Tuning a minibinder against a JAB domain protein

The surface this binder covered was a patch where a helix lay beside strands and loops, with leucines and a tyrosine in the middle and polar side chains around the rim. It belonged to a JAB domain-containing protein from Nitrososphaerota, and the sequence used may be just one domain of that protein.

Target: MVAKMIYISRDVVNGMLTYFRSLHPREGILLMRGKVKKDAIYVEQLILPPRPTLAEDFSSFSPYDLPLDLSVLGIAHSHPNGVQKPSLEDLSNFYGRFMVIATYPYRSEADIGVFDREGNRVAFKVI

Starting binder, 76 residues: QRTYDVTVEVEQLTSALYKMFVDVDGETFELPAFLQANDKKVTTEAEKKRDGSPLLVTVTLERDGDTVTATVTVRQ

Backbone model:
Amino acid sequence: MVAKMIYISRDVVNGMLTYFRSLHPREGILLMRGKVKKDAIYVEQLILPPRPTLAEDFSSFSPYDLPLDLSVLGIAHSHPNGVQKPSLEDLSNFYGRFMVIATYPYRSEADIGVFDREGNRVAFKVI
Amino acid sequence: QRTYDVTVEVEQLTSALYKMFVDVDGETFELPAFLQANDKKVTTEAEKKRDGSPLLVTVTLERDGDTVTATVTVRQ
């Protein structure tokens, strides 16, 4: 299987980090939207989860409440404790093509990790 | 027909991230929204209990040229 390269726009990185920083020390959740091409996936937009499924932390969020939308690439959420690794609970709530975890102090793309369904780190580039 | 005293302030935090501060009869709401450069419109909601029933605030951000306008709807 040929892995696709993941590209995240600078605007998405800045928006994600700013949003999660504004919620600290509470956890935040965002949906990622974009395009899937033959050799690449482009993350272009952030969306707030639908009401009333907005959760104060990730453990109260159910991905089965999300509408079917092929442009939704996955879920991004924050770890205020700074651990850039998915928990077992995070993996049980996996949705879409990949997961993004942003960690305190939310300062740069170094504070962002991308993970597959098995919890393995996946490479990405900011564009 | 119910009337509300509503004020709205809009703060742009990044190129795409906005935060709306809404006051409804003294009850305050903070509503984030993402409006990307290619987006025309986005809607976000917040809810608080007031006097035992939900007070729902809906804010729509709409792009018109270089201007972003917020429209607020209140229901209880």
């Amino acid at each position: 299987m040929v892995a696709k390269m993941i590209y995240i726009s600078r605007d998405v990185v800045n928006g994600m980090l700013t949003y999660f920083r504004s919620l600290h020390p509470r956890e935040g959740i965002l949906l990622m939207r974009g395009k899937v091409k033959k050799d690449a996936i482009y993350v272009e937009q952030l969306i707030l989860p639908p009401r009333p499924t907005l959760a104060e932390d990730f453990s109260s969020f159910s991905p089965y409440d999300l509408p079917l939308d092929l442009s939704v690439l996955g879920i991004a959420h924050s770890h205020p404790n700074g651990v850039q690794k998915p928990s077992l609970e995070d993996l049980s709530n996996f949705y879409g093509r990949f997961m993004v975890i942003a960690t305190y102090p939310y300062r740069s793309e170094a504070d962002i990790g991308v993970f597959d369904r098995e919890g393995n780190r996946v490479a990405f580039k900011v564009i | 027909q119910r009337t509300y005293d509503v004020t709205v302030e809009v703060e742009q935090l990044t190129s795409a991230l906005y935060k709306m501060f809404v006051d409804v009869d003294g009850e305050t709401f903070e509503l984030p929204a993402f409006l990307q450069a290619n987006d025309k419109k986005v809607t976000t909601e917040a809810e608080k209990k007031r006097d035992g029933s939900p007070l729902l605030v809906t804010v729509t951000l709409e792009r018109d040229g270089d201007t972003v306008t917020a429209t607020v709807t209140v229901r209880q």

At the start, binder residues Leu13, Thr14 and Leu17 rested on the target helix carrying Gly15, Thr18 and Tyr19, while binder Pro32 and Phe34 met Tyr19 and nearby leucines. Binder Ser15 hydrogen-bonded to target Asp11, and binder Gln36 and Asp39 reached target Gln45.

Each step made one mutation in the working design, the best binder so far, and was compared with it. All structures and outcomes here were computed, with predicted complexes judged at their interface, and none was measured.

Step 1. T60V came out behind in the prediction. Binder Thr60 sat on the fifth strand with no steady target contact, yet replacing its hydroxyl with a methyl left the complex without a reliable pose. The contacts did not explain this, and threonine stayed.

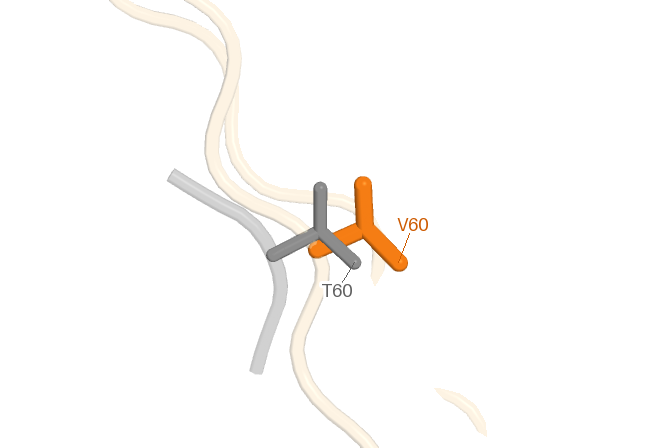
T60V laid onto the earlier pose, with the old side chain gray and the new one orange; target residues, blue in these close-ups, are too distant to appear. Only one of the repeated predictions is pictured each time, with dashes for its possible hydrogen bonds; the text counts only contacts that most of the models share.

Step 2. L13M left computed binding about level. Leucine in this binder loop lay against target Thr18, and methionine did the same. Either nonpolar chain apparently served, and the working design kept Leu13.

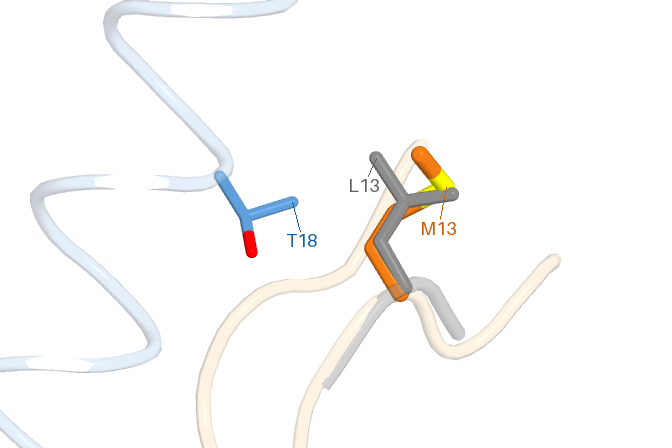
L13M beside target Thr18.

Step 3. Q36S was predicted to bind far more weakly. Binder Gln36 had leaned from a loop onto target Gln45, whereas the serine variant could not be placed with confidence. Serine may have been too short, or may have needed an amide, to maintain that contact.

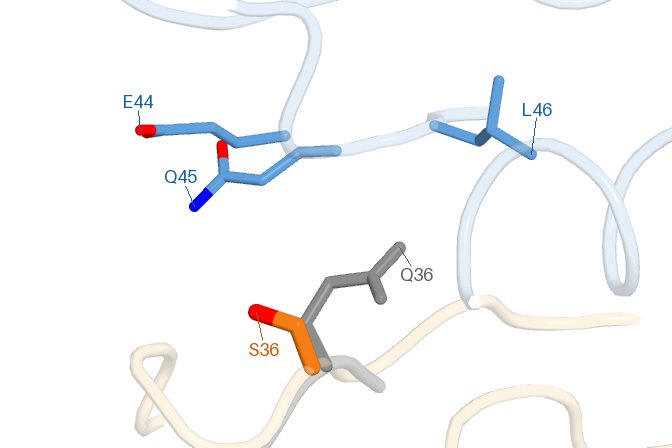
Q36S with target Glu44, Gln45 and Leu46.

Step 4. With L17Q, computed binding went down sharply. Leu17, on the binder's second strand, had covered target Thr18 and Tyr19, and no dependable pose emerged with glutamine. A polar amide was probably a poor partner for the threonine methyl and tyrosine ring.

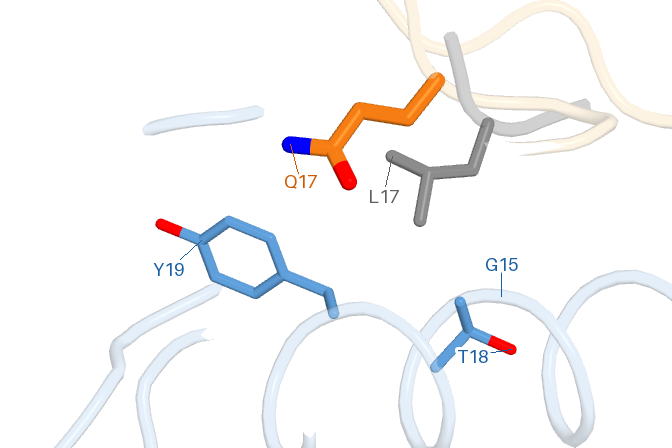
L17Q with target Gly15, Thr18 and Tyr19.

Step 5. L56I came out about even in the prediction. Neither isomer made a lasting target contact from the binder's fifth strand, so moving the side chain's branch point changed little. Leucine remained.

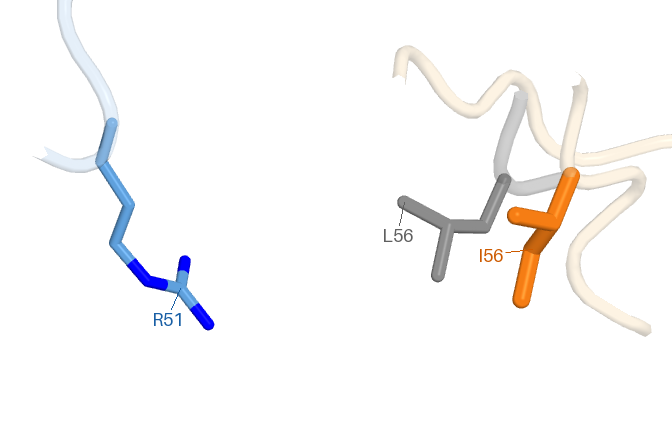
L56I near target Arg51.

Step 6. E45R made no real difference to computed binding. Glu45, on the binder's fourth strand, only grazed target Arg51, as did the arginine replacing it. The contact was presumably too slight for a charge reversal to matter, and glutamate was retained.

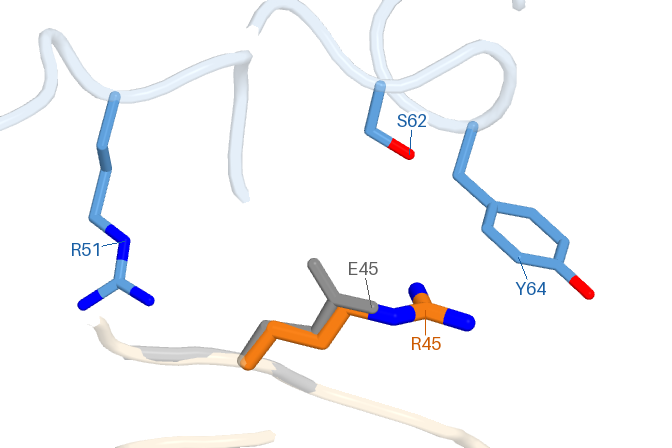
E45R, with the old binder laid onto the new pose, near target Arg51, Ser62 and Tyr64.

Step 7. D39E was predicted to bind more tightly and entered the working design. In its binder loop, Asp39 had hydrogen-bonded to target Gln45, while Glu39 only brushed Gln45 and Arg33. The extra methylene may have brought the negative charge nearer the arginine, though such faint contacts did not fully explain the gain.

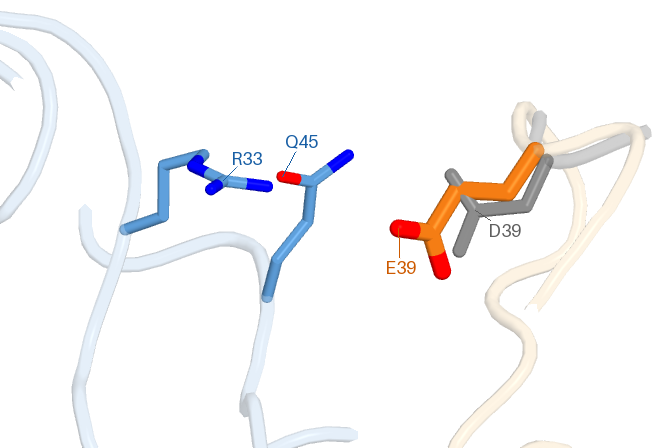
D39E with target Arg33 and Gln45.

Step 8. F34L came out far behind in the prediction. From the binder's third strand, Phe34 had nestled among target Gly15, Tyr19, Leu30 and Leu46. With leucine, the binder's placement became uncertain. The smaller side chain probably filled this nonpolar hollow less well than a flat ring.

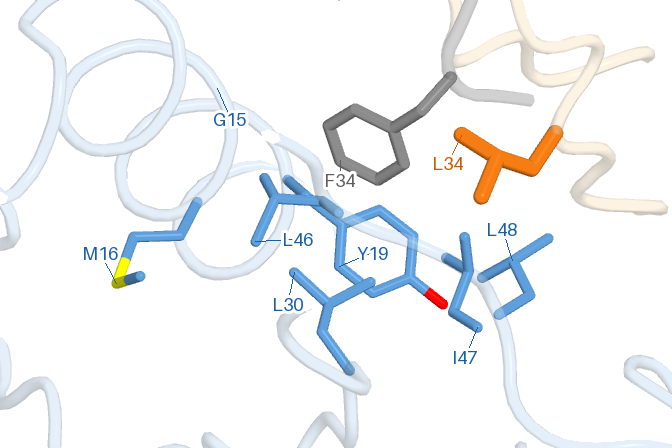
F34L among target Gly15, Met16, Tyr19, Leu30, Leu46, Ile47 and Leu48.

Step 9. L17M sent computed binding steeply down. Methionine gave no trustworthy pose where binder Leu17 had sat on target Thr18 and Tyr19. Since both nonpolar methionine and polar glutamine fared badly, the site seemed to need leucine's compact, branched shape as well as its greasiness.

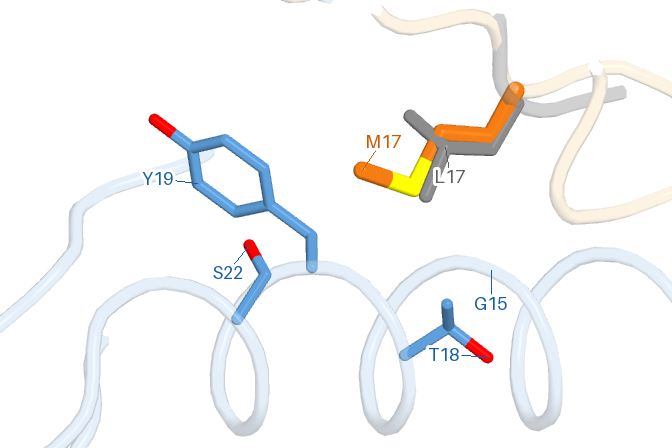
L17M with target Gly15, Thr18, Tyr19 and Ser22.

Step 10. F34Y was predicted to bind much more weakly. It kept the binder's ring but added a hydroxyl, and the pose became unreliable. The hollow formed by target Gly15, Tyr19, Leu30 and Leu46 may have offered that group neither room nor a hydrogen-bond partner.

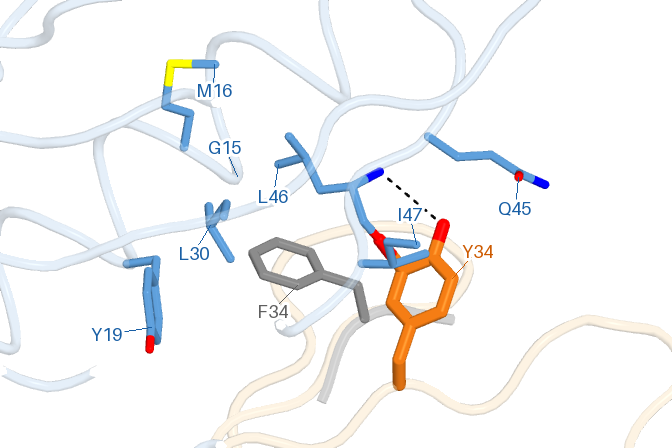
F34Y among target Gly15, Met16, Tyr19, Leu30, Gln45, Leu46 and Ile47.

Step 11. A46Q finished roughly level in the prediction. Ala46, on the binder's fourth strand, had just skimmed target Arg51, and the longer glutamine found no steady partner. The working design still carried only D39E.

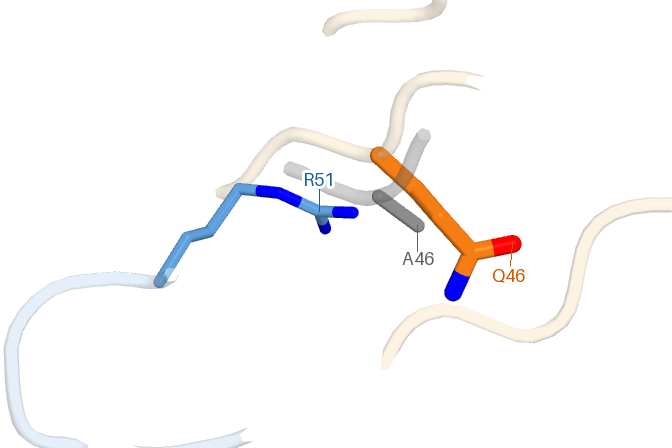
A46Q near target Arg51.

Step 12. With P32F, computed binding went up by a large margin, and the mutation was carried forward. Proline on the binder's third strand had touched target Tyr19 and Leu48. Phenylalanine kept Tyr19 and traded Leu48 for Ser22 and Leu23, so the larger ring probably helped by covering more of the helix. Elsewhere, binder Gln36 gained a hydrogen bond to the backbone of target Leu46, binder Ser15 lost its bond to target Asp11, and binder Phe34 drew away from Tyr19.

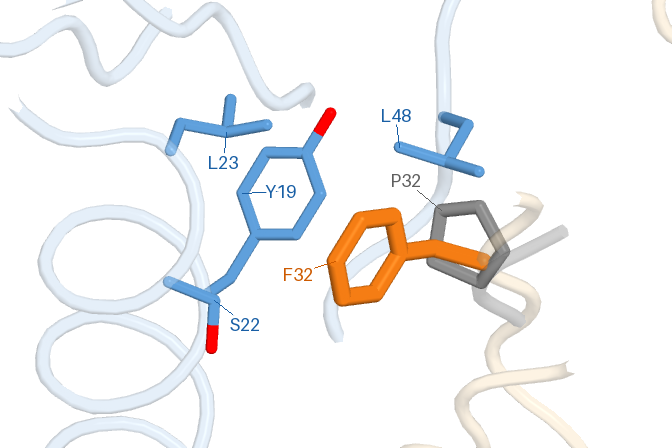
P32F with target Tyr19, Ser22, Leu23 and Leu48.

Step 13. F34Y, now tried alongside Phe32, came out far behind in the prediction. Binder Phe34 had been lying against target Leu30, Leu46 and Leu48, and tyrosine again yielded no convincing pose. Those leucines had no polar side-chain atoms to offer a hydroxyl, a likely reason for the loss.

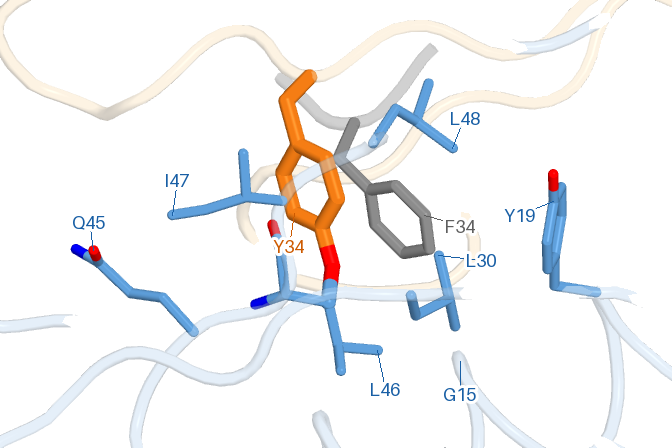
F34Y among target Gly15, Tyr19, Leu30, Gln45, Leu46, Ile47 and Leu48.

Step 14. V68I left computed binding essentially unchanged. This position on the binder's sixth strand made no consistent target contact with or without the extra carbon, and valine stayed.

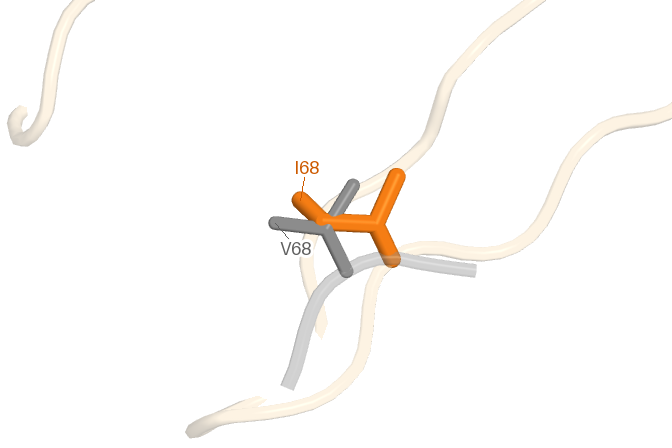
V68I, with no target residue close enough to draw.

Step 15. F34L, also retried alongside Phe32, was predicted to bind more weakly. This time there was a pose to inspect: binder Leu34 kept target Leu46 and Leu48 and picked up Ile47, but no longer reached Leu30. Binder Glu47 gained a salt bridge to target Arg51, while binder Gln36 lost its hydrogen bond to the target backbone. The shifts fitted the idea that leucine underfilled the hollow, and Phe34 remained.

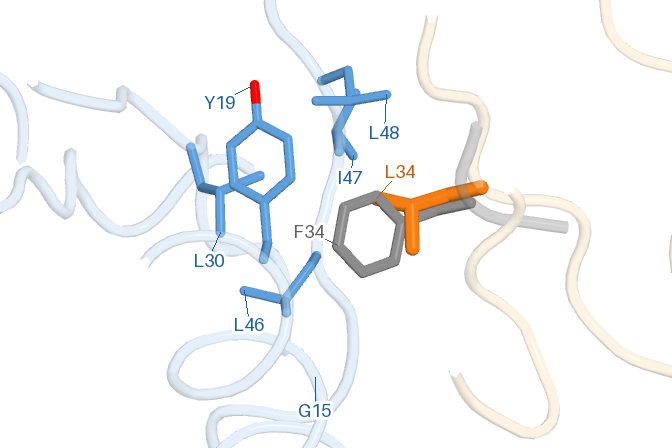
F34L among target Gly15, Tyr19, Leu30, Leu46, Ile47 and Leu48.

Step 16. Q36N came out ahead in the prediction and joined the working design. Like glutamine, binder Asn36 rested on target Gln45 and hydrogen-bonded to the backbone of Leu46. Binder Phe34 also regained target Tyr19. An amide one methylene shorter may have let this region settle more snugly while keeping chemistry that serine lacked.

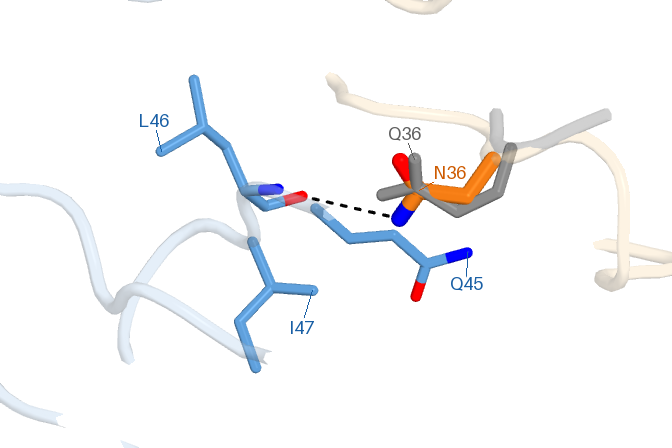
Q36N with target Gln45, Leu46 and Ile47.

Step 17. A46G neither raised nor lowered computed binding appreciably. By now binder Ala46 had no steady contact with the target, and glycine had none either. Alanine was kept.

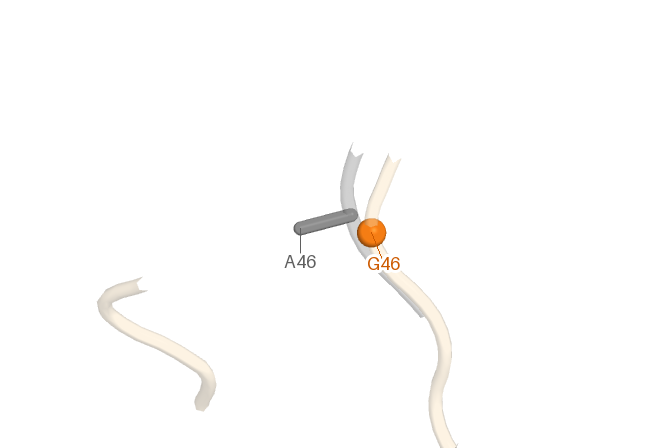
A46G, with no target residue near enough to show.

The best design overall carried P32F/Q36N/D39E. It was predicted to bind far more tightly than the starting binder, with a confidently modelled interface.

Final binder: QRTYDVTVEVEQLTSALYKMFVDVDGETFELFAFLNANEKKVTTEAEKKRDGSPLLVTVTLERDGDTVTATVTVRQ

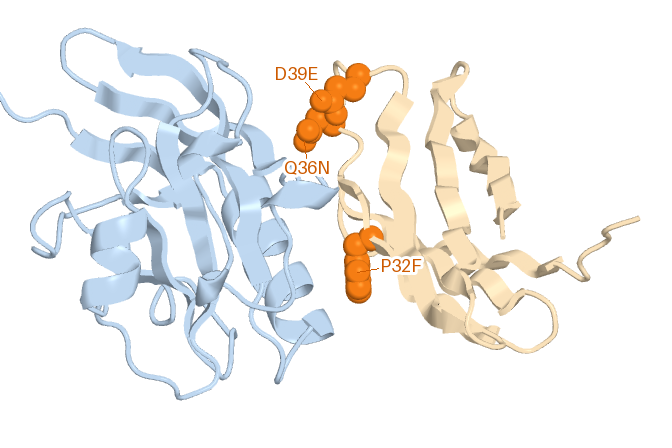
The final complex, with the target pale blue, the binder pale orange and the side chains that differ from the start as orange spheres.

The predictions favored a nonpolar center built on three binder positions. Leucine at 17 covered target Thr18 and Tyr19, phenylalanine at 32 lay on Tyr19, Ser22 and Leu23, and phenylalanine at 34 filled the hollow among Gly15, Tyr19, Leu30 and Leu46. Binder Leu13 and Thr14 extended the coverage along the helix, with methionine tolerated at 13.

At the rim, they favored an amide at binder position 36, preferably asparagine, to meet target Gln45 and the Leu46 backbone. They also preferred glutamate at 39, which formed a salt bridge with target Arg33 in the final model. That model had further bridges from binder Glu30 to target Arg26 and from binder Glu45 and Glu47 to target Arg51, plus a hydrogen bond from binder Asn38 to target Gln45. Acidic groups thus suited the rim's arginines, although reversing the charge at binder position 45 had made little difference when tried.

The substitutions tested at binder positions 46, 56 and 68 offered no predicted gain. The ones to avoid, by these predictions, were glutamine or methionine at 17, leucine or tyrosine at 34, serine at 36 and valine at 60.